Design review of a minibinder for an AraC/XylS family regulator

The starting design was an 89-residue minibinder that lay with its third and fourth helices against an AraC/XylS family transcriptional regulator from Enterobacteriaceae. All structures and outcomes here are a model's predictions, plausible but untested by experiment.

Target sequence: MRARCSSSGSRICPAQVRQLIMLSPAQAWSVSRVAKMLFLGESTLRRRLQQESQSFRQIVEEVRMAHALGQLQTTSRPIGEIAQNSGYQSGSRFTARFRQHYGLLPKHVR

Starting binder sequence: DDDFDDDLDGYDFDESDFDLILREAAAAAAGADAPDFADLSPGARRNLRNLRRDTAFLFENMQGLSRAERRRRHKRYMRTYRRIRRANA

Co-folded model of the target and the binder:
Amino acid sequence: MRARCSSSGSRICPAQVRQLIMLSPAQAWSVSRVAKMLFLGESTLRRRLQQESQSFRQIVEEVRMAHALGQLQTTSRPIGEIAQNSGYQSGSRFTARFRQHYGLLPKHVR
Amino acid sequence: DDDFDDDLDGYDFDESDFDLILREAAAAAAGADAPDFADLSPGARRNLRNLRRDTAFLFENMQGLSRAERRRRHKRYMRTYRRIRRANA
Repeated sequence: MRARCSSSGSRICPAQVRQLIMLSPAQAWSVSRVAKMLFLGESTLRRRLQQESQSFRQIVEEVRMAHALGQLQTTSRPIGEIAQNSGYQSGSRFTARFRQHYGLLPKHVR
Repeated sequence: DDDFDDDLDGYDFDESDFDLILREAAAAAAGADAPDFADLSPGARRNLRNLRRDTAFLFENMQGLSRAERRRRHKRYMRTYRRIRRANA
């Protein structure tokens, strides 16, 4: 049984992409891998995301930030470890992206 | 840099508080702002919208947690929400 983005369900495609990436946020996700998992062509997936004014890279970053928020608020792990587990190799880039996304530094949400 | 809003420490959270947060997260995911965003900058609105949407992951997967742990997570969410608002007051 094939999961597909509905013809009118542009919000559904971003939600399906989020669900897949959330299973392992730190992986090196690619549009081709996710398209294959959703039984779509790459160009179809990109087009449907663009119809929602979103990009694949934007969705990956959003999921990684949500994952980091959850770790910050539910664990006492060092912030550097949370950044790595969220797919960031640079703590300074993580901090900058996190602040841009939520308006606070990671230490301020604990 | 510490949260100075201690009134939440005595607040008794129940299931209706979690249902409200989940409804607000769904509204935020659809792009809706809360009524209390009226005086905020566009950037602050975006930051709070992101927080509300992403907090759903914390509350939708709370099965198996004690009531005390659910209450602690709710307090942290509210503290974070207030900090973002105050930073933009």

On binder helix 3, Asp54 hydrogen-bonded to target His101 and Tyr102, and Asn50 to the backbone of that histidine. Leu51, Phe57 and Leu58 rested on target Leu69, Met22 and Gly70, respectively. On helix 4, Arg76 and Thr80 hydrogen-bonded to target Gln73, while Arg83 and Ile84 covered target Leu104. Each variant was made from the best design so far, called the reference, and compared with it. All swaps are in the binder.

Variant 1. Asn50Gln, Leu51Asp and Arg79Gln sharply reduced predicted binding. The model could not place this binder reliably, so its contacts are unknown. Asp51 would bring a charge to the spot where leucine had met hydrophobic target Leu69, a plausible cost. The longer Gln50 may also have disturbed the hydrogen bond to target His101.

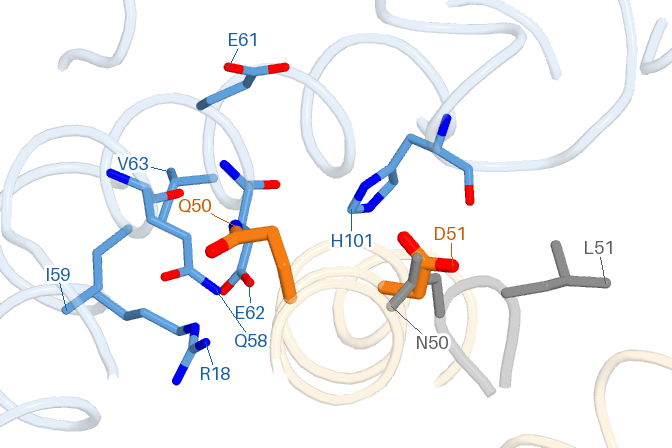
Leu51Asp and Asn50Gln overlaid on the reference pose, with old side chains gray, new ones orange and target residues, including Glu62, Val63 and His101, blue. The close-ups each come from a single predicted structure, whose polar contacts are dashed; the description keeps to bonds found in a majority of the models.

Variant 2. With Ala30Gln, Gln63Pro and Arg83Lys, predicted binding improved, and this became the reference. Lys83 kept the arginine's contact with target Leu104 and its hydrogen bond to the target His108 backbone. The other swaps lay off the interface, yet Phe57 gained target Arg18 and Val63, and Arg53 reached target Glu62. Helix 3 may have seated better, though no single swap can be credited.

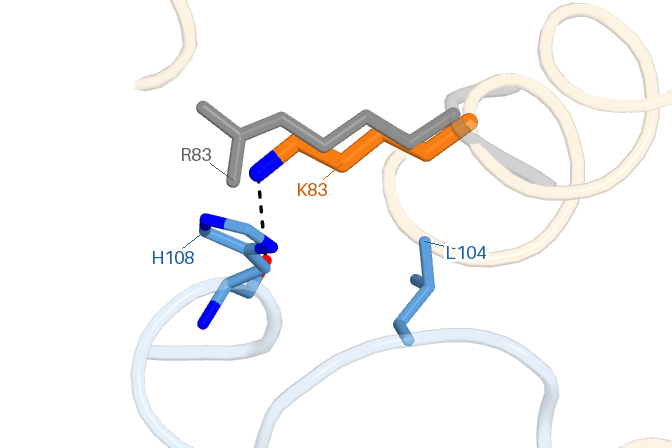
Arg83Lys beside target Leu104 and His108.

Variant 3. Asn47Asp, Leu51Ile, Leu58Glu and Arg73Gln were predicted to destabilize the complex severely, and no dependable pose emerged. Leu58 had lain over target Ala66, Leu69 and Gly70, a nonpolar patch with little to offer glutamate. Asn47 had hydrogen-bonded to the backbone of target Gln100 and His101, and aspartate cannot donate such bonds. Either mismatch could have contributed.

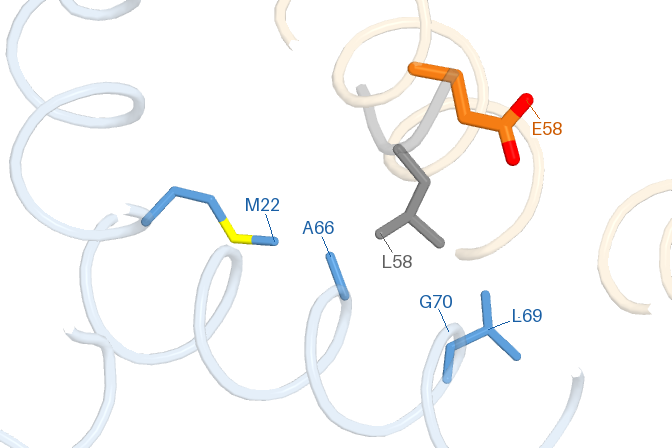
Leu58Glu overlaid on the reference pose near target Ala66, Leu69 and Gly70.

Variant 4. Phe4Leu, Phe37Asp, Asn47Gly and Arg76Leu improved predicted binding and were carried forward. Gly47 gave up the asparagine's hydrogen bonds, and Leu76 kept only packing against target Gln73, so those polar links appeared dispensable. Leu51 regained target Leu69, and Lys83 added bonds to the backbone of target Val109 and Arg110. These gains may have outweighed weaker packing by Arg53 and Leu58. Positions 4 and 37 stayed off the interface.

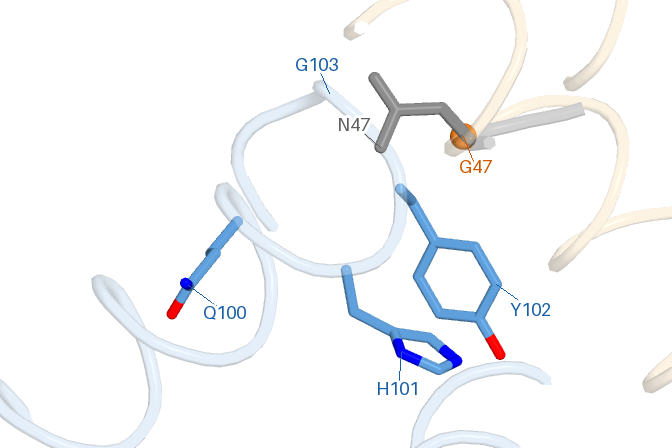
Asn47Gly beside target Gln100, His101, Tyr102 and Gly103.

Variant 5. Predicted binding fell with Arg53Lys, Arg73Asn and Ile84Met. The first two swaps removed only marginal contacts, and Met84 touched target Tyr102 and Leu104 as isoleucine had. Nearby, however, Lys83 left target Leu104 and Asn88 lost its bond to the target Gly103 backbone. Flexible methionine may have supported this end of helix 4 less well.

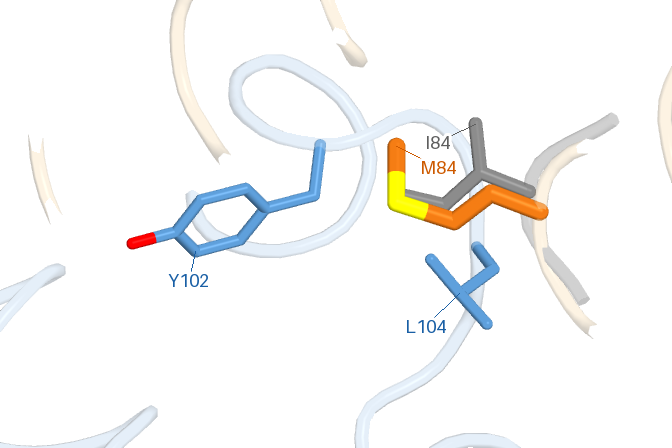
Ile84Met with target Tyr102 and Leu104.

Variant 6. Gly47Asn, Thr55Ile and Leu76Arg left predicted binding about unchanged, and the reference stood. Asn47 met target Tyr102, Arg76 recovered its bond to the target Gln73 backbone, and Arg53 formed a salt bridge with target Glu62. Ile55 reached target Leu69, but Leu51 lost it, and Asn88 let go of target Gly103. Gains and losses seem to have cancelled.

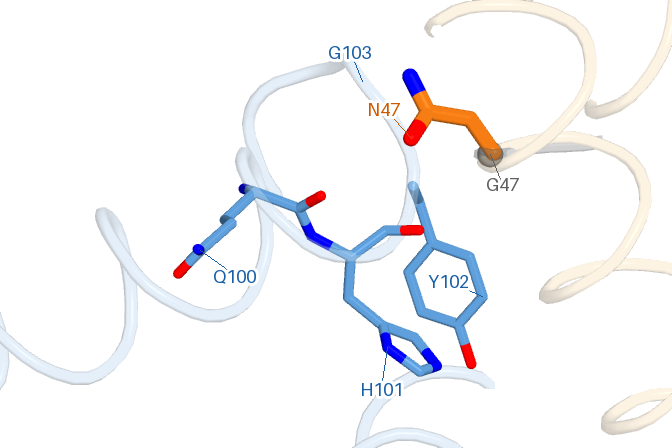
Gly47Asn next to target His101, Tyr102 and Gly103.

Variant 7. Asn61Asp, Leu76Ile and Asn88Phe were predicted to destabilize the complex greatly. Phe88 lay against target Gly103 but could not replace the asparagine's hydrogen bond, and Asp61 made no lasting contact. Ile76 still touched target Gln73, although its branch near the backbone suits a helix less well. Asn50, Leu51 and Phe57 all lost contacts, suggesting a wider loosening.

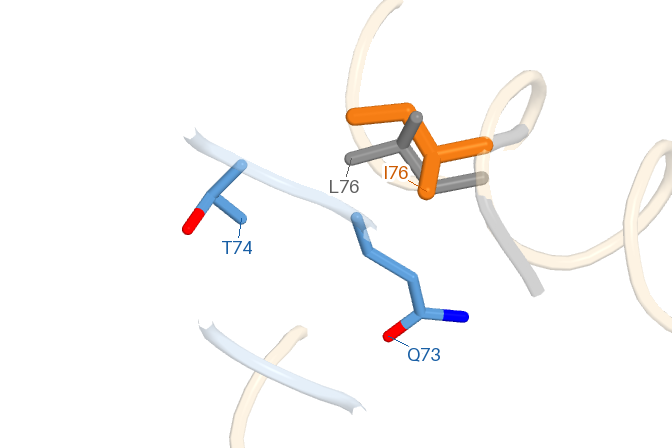
Leu76Ile near target Gln73 and Thr74.

Variant 8. Arg79Lys, Lys83Arg and Ala87Arg made no appreciable difference to predicted binding and were not kept. Arg83 reproduced the lysine's bonds to the backbone of target His108, Val109 and Arg110, so either long, positive side chain seemed to serve. Arg87 added packing on target Leu104 and His108 without evident benefit, and position 79 remained peripheral.

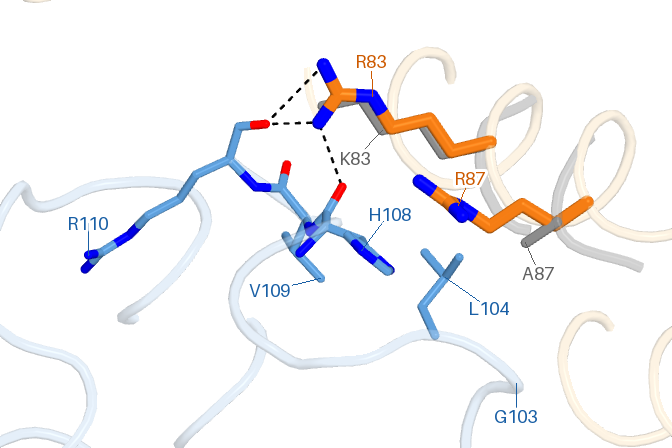
Lys83Arg and Ala87Arg with target Leu104, His108, Val109 and Arg110.

Variant 9. The swaps Asp54Glu, Leu58Lys, Arg79Leu and Asn88Phe reduced predicted binding drastically. With the pose uncertain, only the old contacts offer clues. Asp54 had fitted against target Ala66 while bonding to target His101 and Tyr102, a site that a longer acid might overshoot. Lys58 would also put a charge by a nonpolar patch, and Phe88 would again forfeit a hydrogen bond.

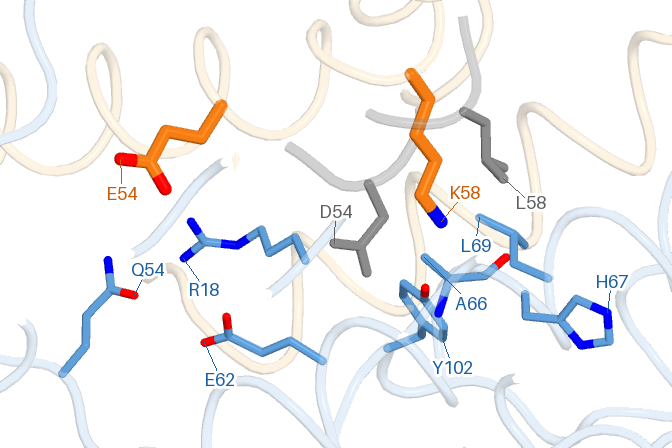
Asp54Glu and Leu58Lys overlaid on the reference pose near target Glu62, Ala66, Leu69 and Tyr102.

Variant 10. Ala25Gly, Gly43Glu, Asn61Ala and His74Met were predicted to stabilize the complex, making this the new reference. Only position 61 approached the target, grazing its Gln19 and Met22 both before and after. Arg53 now lay against target Glu62 and bonded to target His101, while Asn50 lost a bond to that histidine. Leu58 settled on target Ala66. The benefit was probably indirect, perhaps because glutamate and alanine favor helix 3 more than glycine and asparagine did.

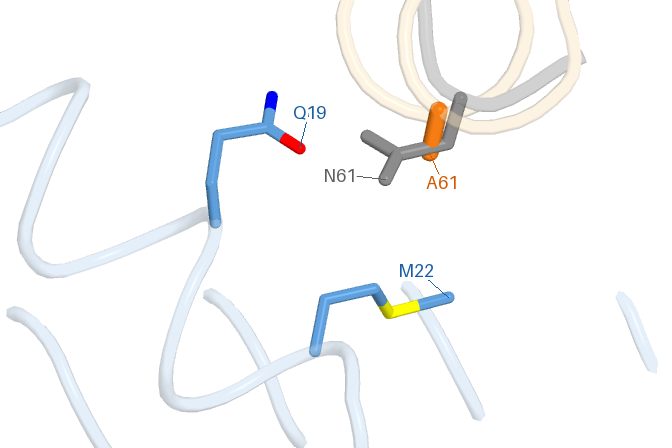
Asn61Ala by target Gln19 and Met22.

Variant 11. Predicted binding was essentially unchanged by Leu22Met, Arg73Ser and Tyr77Phe, so they were dropped. Ser73 no longer reached target Thr74, which suggests that the arginine's contact mattered little. Phe77 skimmed target Gln73 as tyrosine had, and binder position 22 stayed clear of the interface.

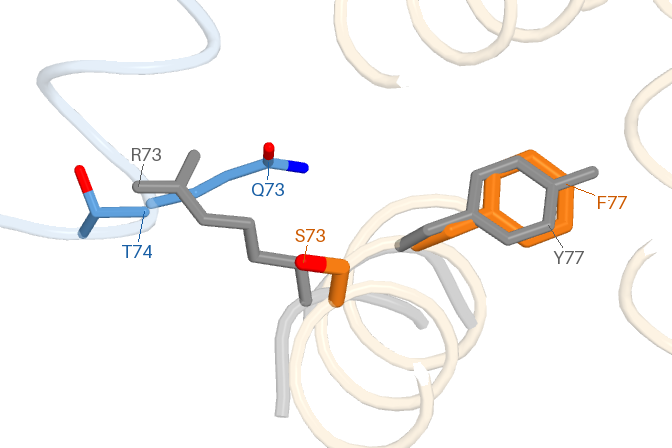
Tyr77Phe and Arg73Ser near target Gln73 and Thr74.

Variant 12. Glu60Ser, Arg79Leu, Lys83Glu and Ile84Glu brought a steep fall in predicted binding. Glu83 still lay on target Leu104 but lost the lysine's bonds to the backbone of target His108 and Arg110, as expected of a side chain that cannot donate to carbonyls. Glu84 lost target Tyr102 and set a charge against the same leucine. These acids were likelier causes than the outlying swaps at 60 and 79.

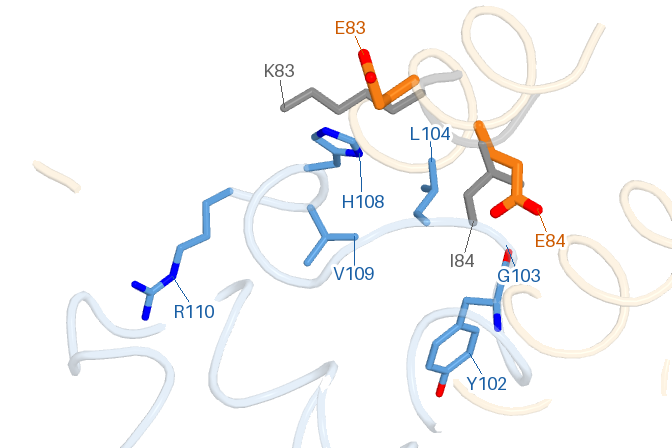
Lys83Glu and Ile84Glu with target Tyr102, Leu104, His108 and Arg110.

Variant 13. Leu22Phe, Leu51Phe and Phe57Gln reduced predicted binding. The Phe57 ring had spanned target Arg18, Met22, Val63 and Ala66, and glutamine held none of them. The binder shifted, gaining contacts around target Gly70, Gln73 and Thr74 while Arg53 and Asp54 lost their bonds to target His101. Phe51 kept the leucine's partners and binder Phe22 had none, so the missing ring at 57 was the likeliest cause.

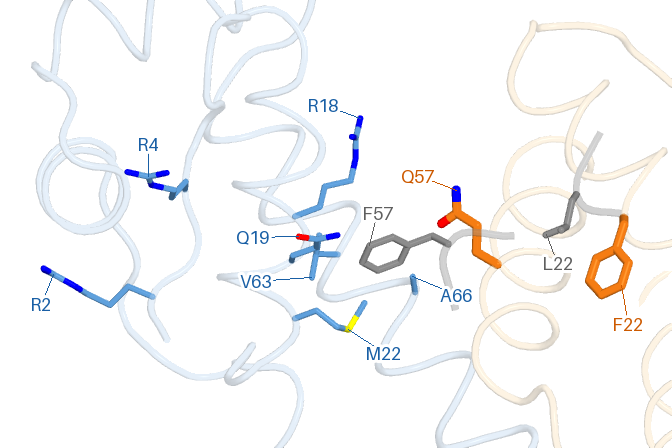
Phe57Gln and Leu22Phe, with target Arg18, Met22, Val63 and Ala66.

Variant 14. Asp54Glu, Arg73Lys and Leu76Tyr were predicted to be strongly destabilizing. Glu54 kept the bonds to target His101 and Tyr102, but left target Ala66 and came close to the negative charge of target Glu62. That repulsion may explain why both variants with Glu54 fared poorly. Lys73 lost target Thr74, which the bulkier Tyr76 picked up. A salt bridge from Arg53 to target Glu62 evidently did not compensate.

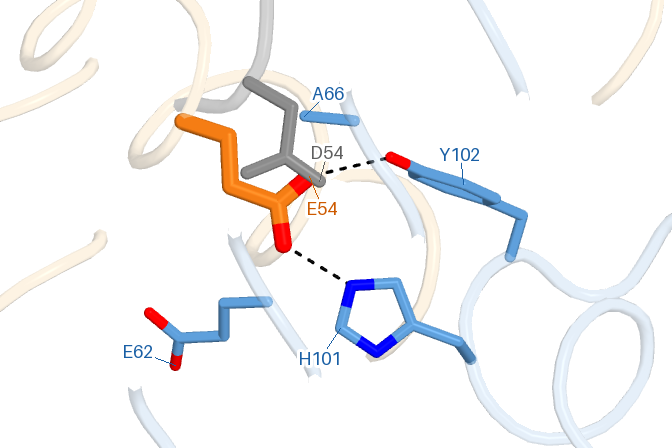
Asp54Glu among target Glu62, Ala66, His101 and Tyr102.

Variant 15. Leu22Gln, Gly47Asp, Arg72Leu and Leu76Ile lowered predicted binding a great deal, leaving the pose unresolved. Asp47 would put a charge near the backbone carbonyls around target His101, and Ile76 would change the shape presented to target Gln73. Both residues had appeared in earlier poor variants, but always with other swaps, so the blame remained uncertain.

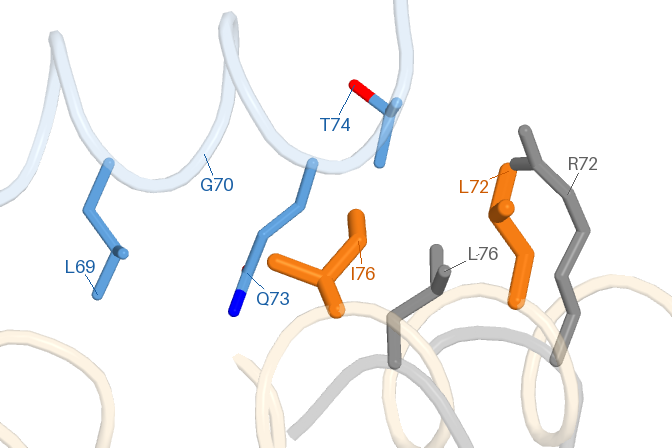
Leu76Ile and Arg72Leu overlaid on the reference pose near target Gly70, Gln73 and Thr74.

Variant 16. After Gly47Ser, Thr55Asn, Ala56Ile and Arg73Lys, predicted binding was much reduced. Ser47 gained packing on target Tyr102 and a bond to the target Gly103 backbone. Asn55 and Leu51 both lost touch with target Leu69, Lys73 left target Thr74, and Ile56 met nothing. These modest changes do not explain so large a drop.

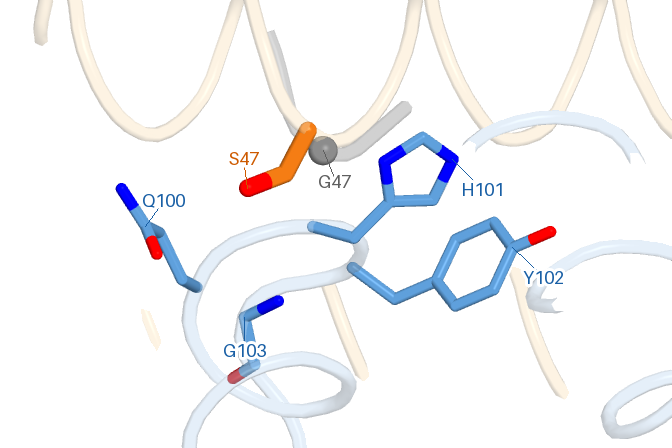
Gly47Ser beside target His101, Tyr102 and Gly103.

Variant 17. Thr55Asp, Arg72His, Arg79Asp and Thr80Met were predicted to destabilize the complex. Met80 traded the threonine's hydrogen bond to target Gln73 for packing on target Leu69, Tyr102, Leu104 and Val109, while Leu51 lost target Leu69. The other swaps removed faint contacts and made the binder more negative. Methionine seemed to suit this hydrophobic pocket, but any benefit was outweighed.

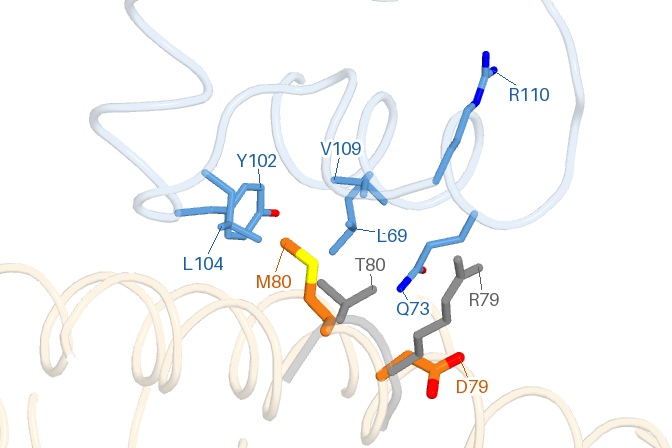
Thr80Met and Arg79Asp with target Leu69, Gln73, Tyr102, Leu104, Val109 and Arg110.

The best design was variant 10, which also carried the swaps from variants 2 and 4. Its predicted binding was greatly improved over the start, and its interface was modelled with confidence.

Final binder sequence: DDDLDDDLDGYDFDESDFDLILREGAAAAQGADAPDDADLSPEARRGLRNLRRDTAFLFEAMPGLSRAERRRRMKLYMRTYRKIRRANA

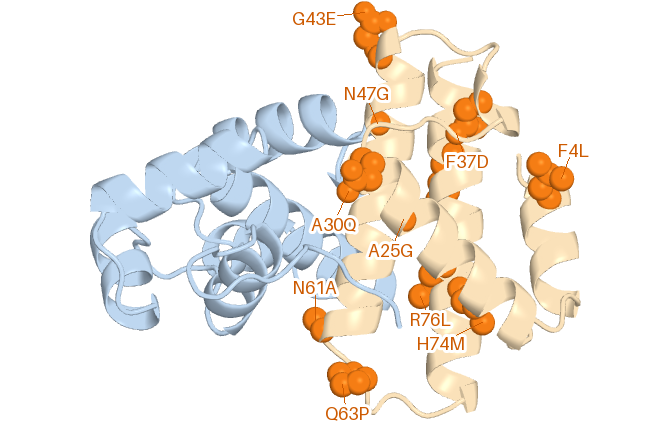
The final complex, with the target pale blue, the binder pale orange and side chains that differ from the start as orange spheres.

Because swaps came in groups, the lessons for single positions are inferences. On binder helix 3, the predictions favor a short acid, Asp54, bonding to target His101 and Tyr102, supported by Asn50 and Arg53. They favor an aromatic ring at 57 over target Met22 and Val63, and nonpolar side chains at 51 and 58 for target Leu69 and Ala66. Glycine or asparagine suited position 47.

On helix 4, they favor lysine or arginine at 83 for the backbone at the target's C-terminal end, and isoleucine at 84 against target Tyr102 and Leu104. The best design also kept small polar side chains at 80 and 88, bonding to target Gln73 and Gly103. Leucine or arginine served at 76, and position 73 needed no target contact.

The predictions argue against acids at 47, 51, 83 and 84, either charge at 58, a longer acid at 54 and loss of the ring at 57. More tentatively, they disfavor isoleucine or tyrosine at 76 and phenylalanine at 88. Extra contacts at the rim did not reliably help, and the favored designs all kept the central polar anchor and its hydrophobic neighbors in place.